Designing a minibinder for a Bacteroides oxidase-like protein

The target is a pyridoxamine 5'-phosphate oxidase-like domain-containing protein from Bacteroides reticulotermitis, possibly represented here by a single domain. Its site brings together strands, helices and the loops between them.

Target sequence: MDSKKIFEKVMKESTQIALASLSTSDEVMKPNVRLMCFYYDFTTKKIYFCTFQNSPKMAEFEKNERVAFTTCPIEEHLAVRVEDAIIQRSSKSAMEVLEEISKKISMFDDIKSGDISNIIPYEISFDKIHLHAEHNYVVDLENS

Starting binder, 66 residues: HPLSEAEKRRSMERSRAKIILNKTGKDMTDEEKIQFLEDPENLKKLMEKDPGVKKRHDFIERHFSN

Predicted starting complex, target first:
């Protein structure tokens, strides 16, 4: 079984990631985790999602760009996990990202038809993934 | 001039109101939609009557507002 094909299947079919970020107070750095609807662009090799301007997660990303995530499993067990990734505001427009996500998640048809002026797109970059399938693989996307 | 936490919350609530009520009533202006949802009883009653409103509300809270 080809790990590249399984990776592509997961990123195409999965609709949500559990995204971990760091919440920093004056005295304490704490992990935080949220479900985010996403799409993966096979050309840019990045994950994209949208959120509201001024949401608490934006403050976390602005303060610490290091994030980690897992896709929610498809077929009960197939998933991609990334331990070390970089999040930043995306150069894609909010509408562009919403259009792609709406191909996988119909609720986004409602979202993209409303007022999107406060919707901010983000992108996540990563090189190395852990693929959970019949076997566990570590894949370096830069060389694959 | 950074926004206060209260101003940030209010901005998110405004955006959320427009999306939640996007499909309900061509007879409401954007400002009327915002004012309508500022009363939490109005939102509660509407969600009880309209499953679409409840779905949009819960989805936005989970995936955008948090």
């Amino acid at each position: 079984m080809d790990s590249k094909k399984i990776f592509e299947k997961v990123m195409k079919e999965s609709t949500q990631i559990a995204l971990a970020s760091l919440s920093t107070s004056d005295e304490v750095m704490k992990p935080n985790v949220r479900l985010m609807c996403f799409y993966y662009d096979f050309t840019t090799k990045k994950i994209y999602f949208c959120t509201f301007q001024n949401s608490p997660k934006m403050a976390e990303f602005e303060k610490n760009e290091r994030v980690a995530f897992t896709t929610c499993p498809i077929e009960e067990h197939l998933a991609v996990r990334v331990e070390d990734a970089i999040i930043q505001r995306s150069s894609k427009s909010a509408m562009e990202v919403l259009e792609e996500i709406s191909k996988k998640i119909s609720m986004f048809d409602d979202i993209k038809s409303g007022d999107i002026s406060n919707i901010i797109p983000y992108e996540i970059s990563f090189d190395k993934i852990h693929l959970h399938a019949e076997h566990n693989y570590v894949v370096d996307l830069e060389n694959s | 001039h950074p926004l206060s936490e209260a101003e940030k919350r209010r901005s998110m609530e405004r955006s959320r109101a427009k999306i939640i009520l996007n499909k309900t009533g061509k007879d409401m202006t954007d400002e009327e939609k915002i004012q309508f949802l500022e009363d939490p009883e109005n939102l509660k009653k509407l969600m009880e009557k309209d499953p679409g409103v409840k779905k949009r509300h819960d989805f936005i809270e989970r995936h955008f507002s948090n």

Nothing here is measured: the structures are predictions, and each verdict on binding comes from a computed assessment of their interfaces.

At the start, binder helix 1 lies along target F52, N54 and D115, while helix 4 meets target L35, C37, F52, M107, F108 and I111. Each mutant is made from, and compared with, the best design so far, called the current lead.

1. What happens with F64Y, at the end of binder helix 4, and S65A just after it?

Result: Computed binding stays about the same, and the starting design remains the current lead. Binder F64 nestles among target C50, T51, F52, F108, I111 and I119, whereas tyrosine rests against M36 and F52. Helix 1 gains hydrogen bonds to target N54 and S117, which may offset the lost packing.

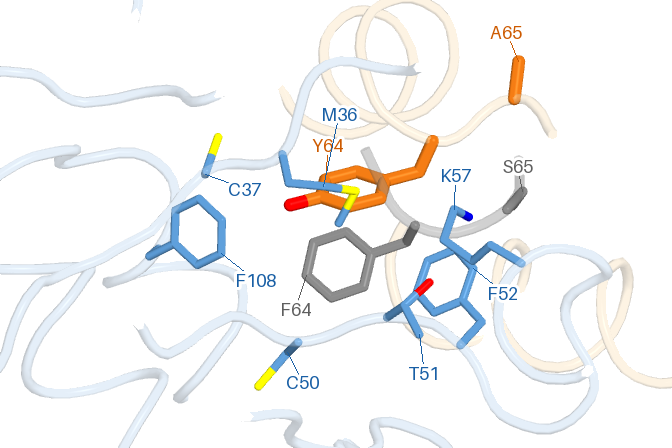
F64Y and S65A near target M36, F52 and F108, with old side chains gray, new ones orange and target residues blue. In every panel, a dashed line is a polar contact in that particular model; a bond that most other predictions lack is treated as absent in the text.

2. How does the binder fare with H63F in helix 4 and S65D in the tail?

Result: It is more likely to bind, by the model, and both changes are kept. Binder F63 gives up histidine's hydrogen bond to the target L35 backbone, but still lies against L35 and C37 and adds Q16. Binder D65, like serine, only grazes the target. A nonpolar ring plausibly suits this strand surface, though neither change is tested alone.

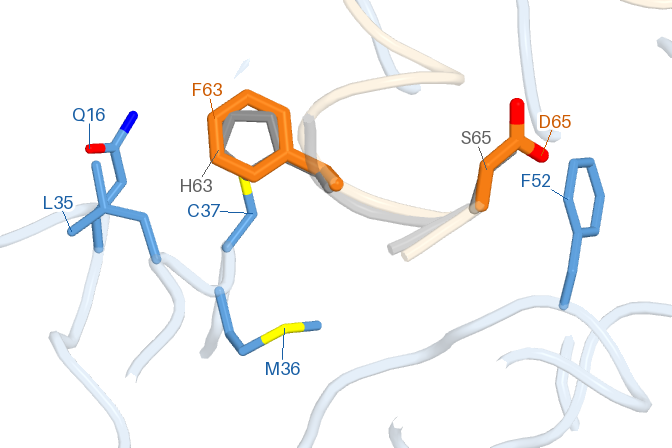
H63F and S65D with target Q16, L35, C37 and F52.

3. What about I19M in helix 1, with N66L at the chain's end?

Result: Computed binding holds level, and neither change is adopted. Methionine keeps isoleucine's contacts with target F52 and I111 and also reaches I119. Binder L66 retains a backbone hydrogen bond to target R34 but loses asparagine's bonds to K57. A gain and a loss may be cancelling.

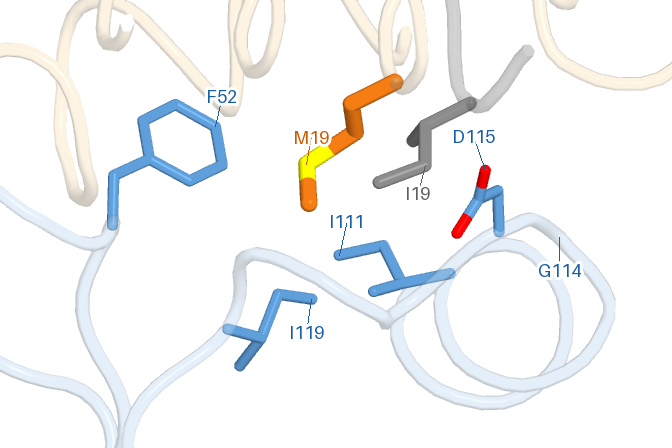
I19M among target F52, I111 and I119.

4. What follows from F63I, which exchanges a ring in helix 4 for a branched side chain?

Result: Computed binding goes down, so F63 stays. Where phenylalanine covers target Q16, L35 and C37, isoleucine merely brushes C37. Binder F64 and N66 also lose hydrogen bonds to target T51 and K57, respectively. Both side chains are hydrophobic, which suggests that the ring's reach and flat shape matter.

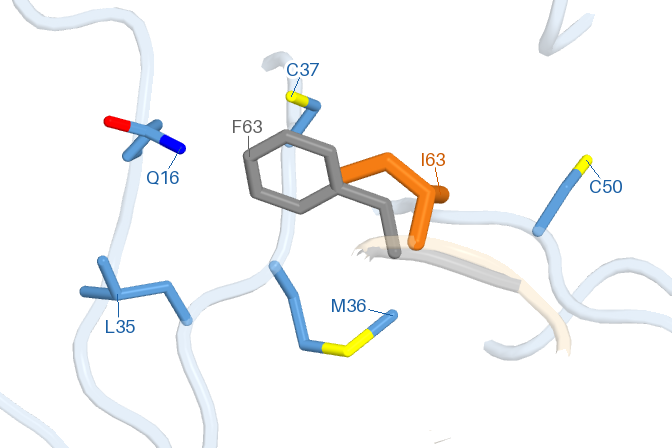
F63I facing target Q16, L35 and C37.

5. How do I60F and R62Q, both in helix 4, affect the design?

Result: Computed binding goes up, making this the current lead. Binder F60 meets target F52, though here it lacks isoleucine's contact with I111. Glutamine, like arginine, hardly reaches target L35. Helix 1 adjusts too, with binder M12 now against target Q53 and N54. Packing between aromatic rings may help, but the two changes cannot be separated.

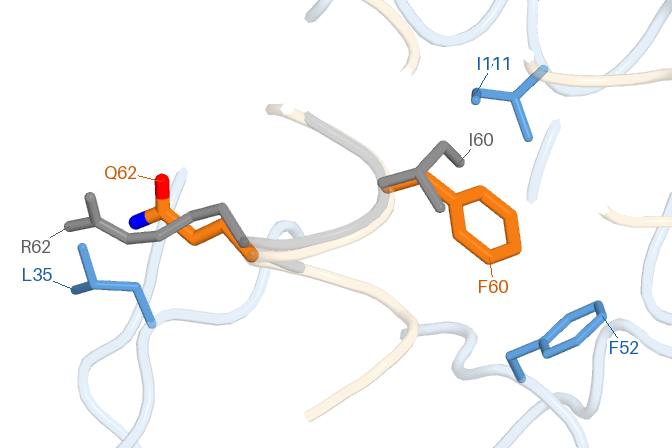
I60F and R62Q with target L35, F52 and I111.

6. What comes of F64I and D65N, where helix 4 joins the tail?

Result: The mutant is far less likely to bind, by the model, and is set aside. It cannot be placed reliably on the target, so there are no new contacts to read. Isoleucine may fit poorly in the hollow that binder F64 fills, between target C50, F108, I111 and I119, although D65N could contribute.

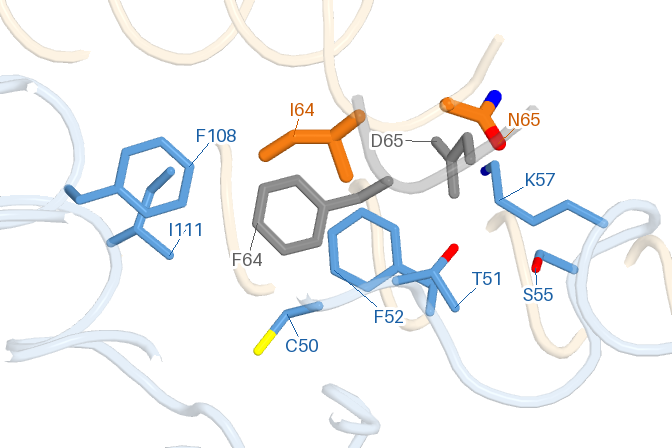
F64I and D65N with target C50, F52, F108 and I111.

7. What do M28E, in a binder loop, and R56L, in helix 4, do together?

Result: Computed binding rises, and both enter the current lead. Binder M28 has no lasting target contact, but glutamate lies against target G114 and D115 and hydrogen bonds to the D115 backbone. Leucine trades arginine's salt bridge with target D110 for packing against M107 and I111, a natural match for a nonpolar side chain. Either change, or both, could account for the gain.

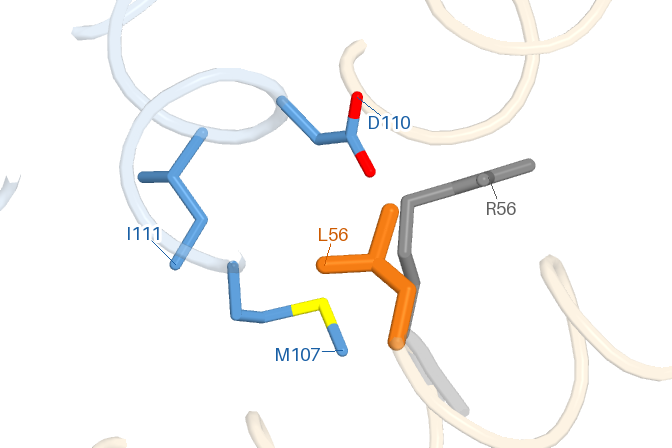
R56L beside target M107, D110 and I111.

8. What is the effect of R16K, one positive residue for another in helix 1?

Result: By the model, the mutant is more likely to bind, and K16 is carried forward. Arginine and lysine both rest against target F52, and no contact shifts elsewhere. The contacts do not explain this improvement.

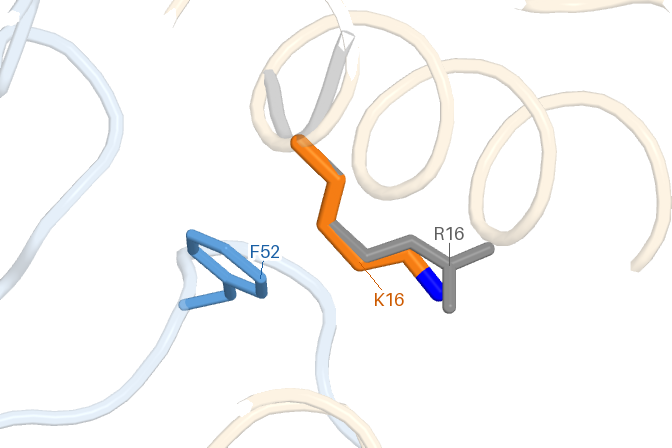
R16K beside target F52.

9. Where do F64N and D65S, at the end of helix 4, leave the design?

Result: Computed binding falls sharply, and the current lead stands. Asparagine only skims the target hollow that phenylalanine fills, and serine loses aspartate's contact with target F52. Binder N66 also drops a hydrogen bond to target K57. A small polar residue probably leaves the hydrophobic hollow underfilled, though the serine may share the blame.

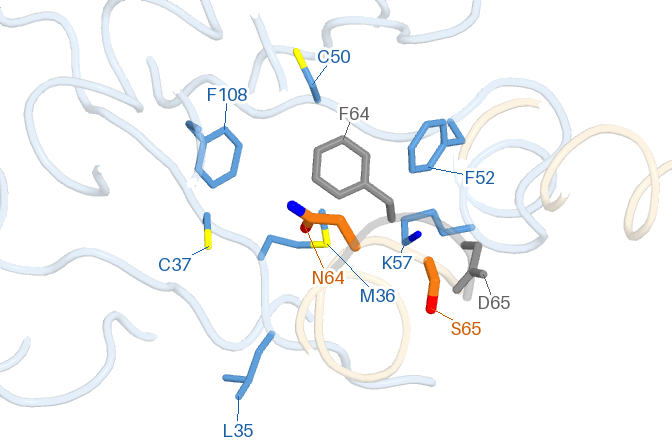
F64N and D65S near target C50, F52, K57 and F108.

10. What if helix 1 carries S15R?

Result: The model makes binding much less likely, so S15 is retained. Serine sits against target F52 and hydrogen bonds to N118, while the mutant has no dependable placement. The likely reading is that a long, charged side chain does not fit where this helix runs close to the target.

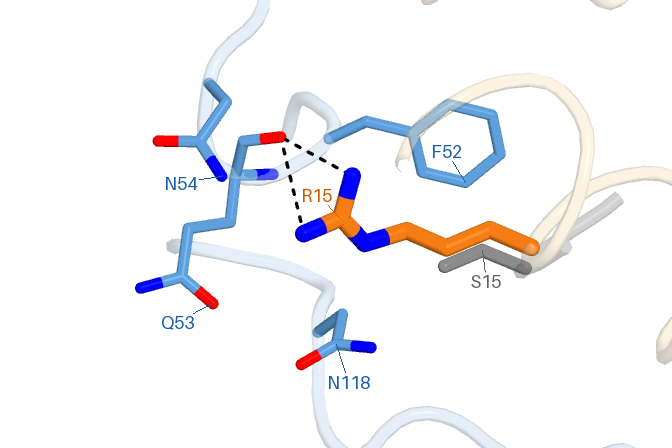
S15R with target F52, Q53, N54 and N118.

11. How does F64H, a different ring in helix 4, compare?

Result: Computed binding drops a long way, and F64 stays. Histidine keeps target F52 but loses the packing against C50, T51, F108, I111 and I119, along with the backbone hydrogen bonds to T51 and K57. This lone change suggests that a ring is not enough, since histidine is smaller and more polar than the hollow seems to favor.

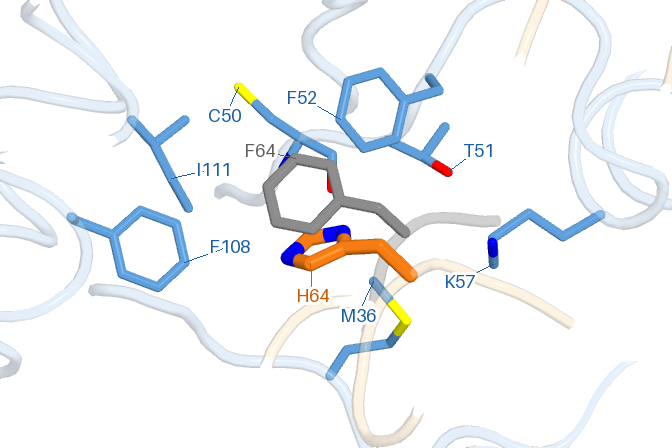
F64H with target C50, F52, F108 and I111.

12. And M12Y in helix 1, combined with F63K in helix 4?

Result: This pair is far less likely to bind, by the model, and is discarded. Tyrosine keeps methionine's contact with target F52 but loses S55. Lysine makes only glancing contact with the strand surface around target L35 that phenylalanine covers, and binder E28 lets go of target G114 and D115. A charge probably suits that largely nonpolar surface poorly, but M12Y may also matter.

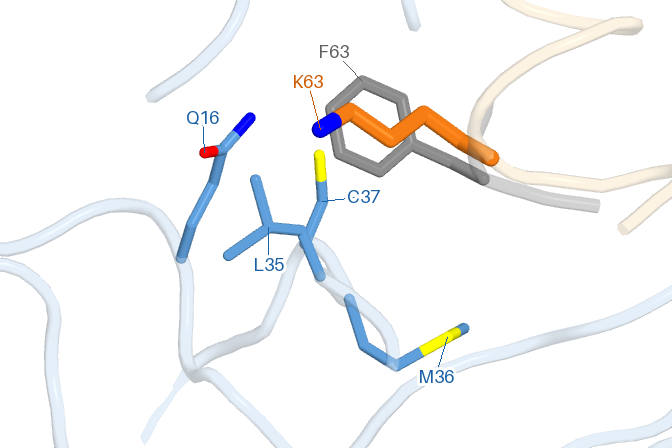
F63K facing target Q16, L35, M36 and C37.

13. What happens when F60Y in helix 4 accompanies D65S in the tail?

Result: Computed binding goes down steeply, and neither is kept. In the current lead, binder F60 lies against both target F52 and I111, whereas tyrosine scarcely meets F52. Serine loses the tail's packing on F52, and binder I19 and L56 part from target I111. The added hydroxyl may unsettle this nonpolar cluster, though its effect is not isolated.

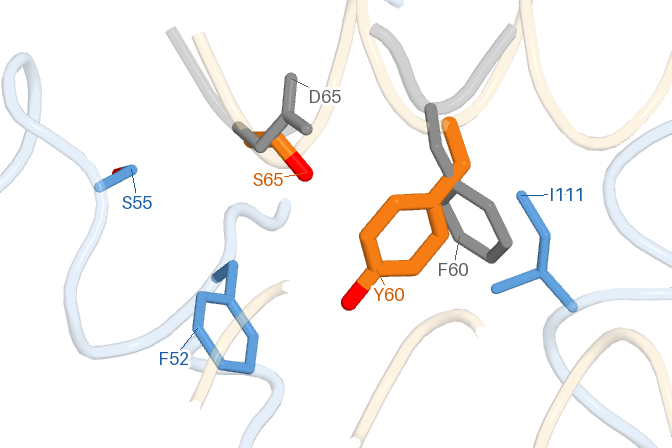
F60Y and D65S with target F52, S55 and I111.

14. How about M12E in helix 1, together with N66T at the chain's end?

Result: Binding becomes far less likely, by the model, leaving the current lead in place. No trustworthy complex emerges. Binder M12 normally covers target F52 and S55, and binder N66 hydrogen bonds to target R34 and K57. The cause could be a charge beside the target's aromatic ring, a disturbed tail, or both.

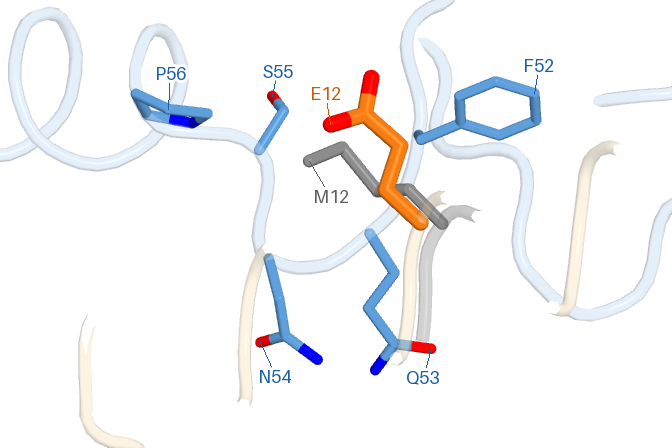
M12E with target F52, N54 and S55.

15. What does F64Y in helix 4 do when paired with N22H in helix 1?

Result: There is a large fall in computed binding, and the pair is rejected. Histidine preserves asparagine's hydrogen bonds to target S113. Tyrosine stays against target C50, T51, F52 and F108 but loses I111 and I119, and binder E28 loses its packing. Burying a hydroxyl may be costly, yet mutant 1 carries F64Y with no net penalty, so the surrounding sequence or N22H probably matters too.

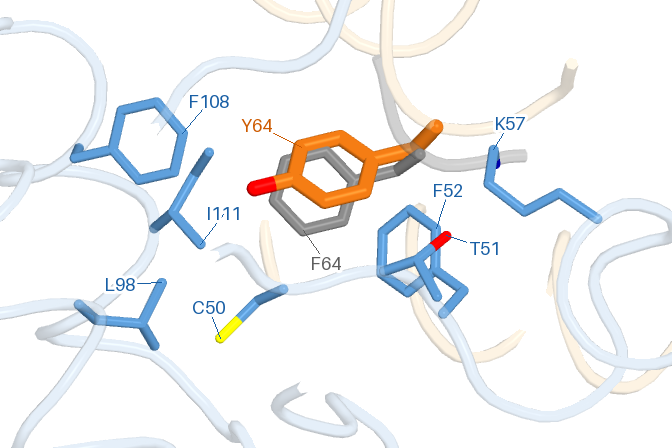
F64Y with target C50, F52, F108 and I111.

16. What is the verdict on S15D in helix 1 with D65M in the tail?

Result: The mutant is less likely to bind, by the model, and is not adopted. Binder D15 still meets target F52 and hydrogen bonds to N118, and binder M65 keeps the contact with F52. However, binder K18 loses its salt bridge to target D115, and binder N22 a hydrogen bond to target S113. The larger, charged residue at position 15 may nudge helix 1, though D65M is not ruled out.

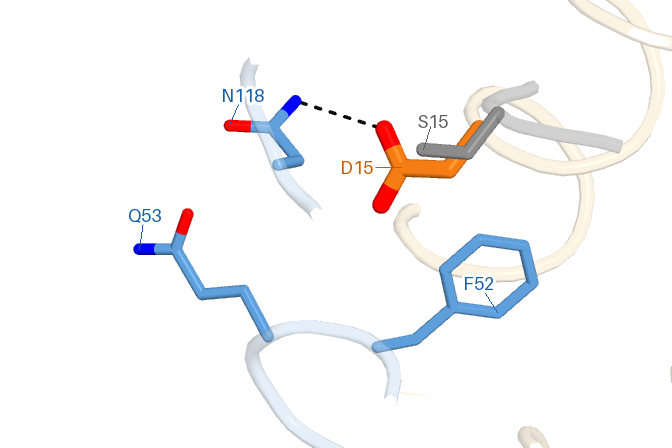
S15D beside target F52, Q53 and N118.

17. How does helix 4 respond to F59K and Q62N?

Result: Computed binding declines greatly, and the current lead is unchanged. Binder F59 spans target C37, I105, M107, F108 and I111, of which lysine keeps only M107 and F108. Binder position 62 remains at the fringe of target L35. Lost hydrophobic coverage is the likelier cause, although the changes arrive together.

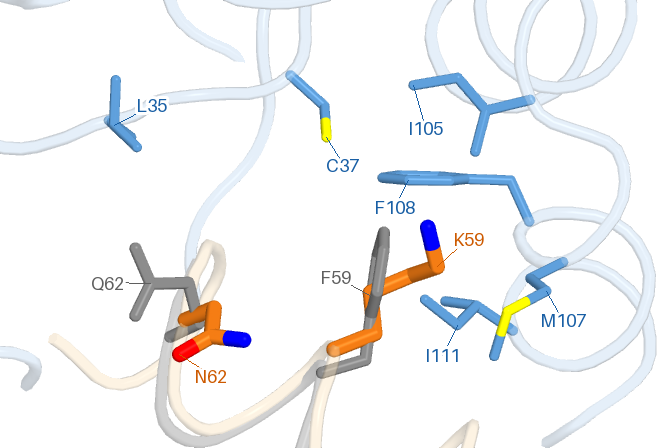
F59K and Q62N with target L35, C37, M107 and F108.

18. What does E28L do on its own in the binder loop?

Result: It lowers computed binding, so E28 remains. Leucine finds no stable partner, while glutamate touches target G114 and D115 and hydrogen bonds to the D115 backbone. Since the original methionine also fails to engage, this position seems to call for a hydrogen bond acceptor.

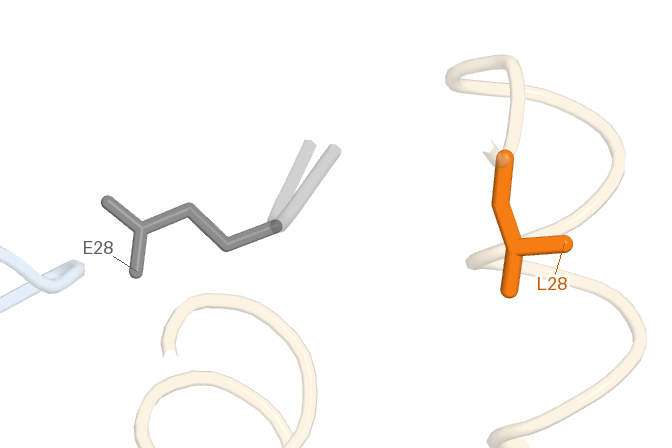
E28L, with the old binder laid onto the new pose.

19. What about E28K in that loop, with F59Y in helix 4?

Result: By the model, this mutant is less likely to bind, and both changes are dropped. Lysine loses glutamate's hold on the target loop, and binder D30 comes near the like-charged target D115. Tyrosine keeps target I105, M107 and F108 but loses C37 and I111. Both the reversed charge and the added hydroxyl could contribute.

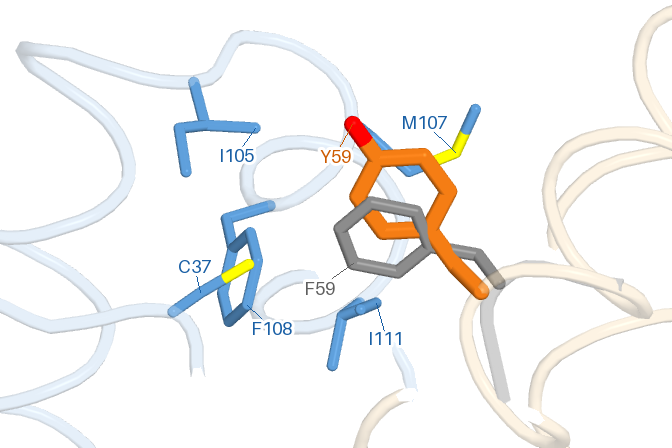
F59Y with target C37, I105, M107, F108 and I111.

The best design overall is mutant 8, which carries R16K, M28E, R56L, I60F, R62Q, H63F and S65D. By the model it is far more likely to bind than the start, and its interface is predicted with confidence.

Final binder: HPLSEAEKRRSMERSKAKIILNKTGKDETDEEKIQFLEDPENLKKLMEKDPGVKKLHDFFEQFFDN

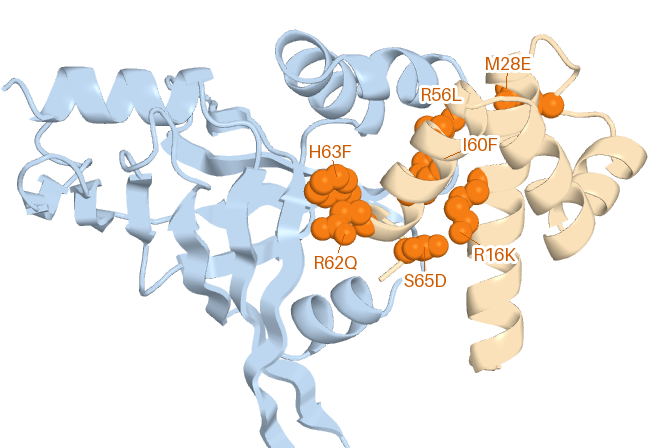
The whole final complex, with the target pale blue, the binder pale orange and side chains that differ from the start as orange spheres.

What, then, does this target want from a binder? The predictions favor a nonpolar, largely aromatic face on helix 4. Binder F64 fills the hollow lined by target C50, F108, I111 and I119, binder F63 covers the strands at target L35 and C37, and binder F59 reaches from target C37 to M107. Binder F60 and L56, each introduced alongside another change, extend that face over target F52, M107 and I111.

Around this core, the predictions favor a small serine at binder position 15, with M12 and K16 beside it against target F52. At the rim they favor polar partners: binder K18 and K23 for target D115 and D110, binder E28 for the backbone of target D115, and binder N66 for target R34 and K57.

They disfavor lysine or isoleucine in place of the core phenylalanines where tried, smaller polar residues at binder position 64, bulk or charge at 15, and leucine or lysine at 28. Even tyrosine is no safe substitute for phenylalanine, since no mutant carrying it at 59, 60 or 64 raises computed binding.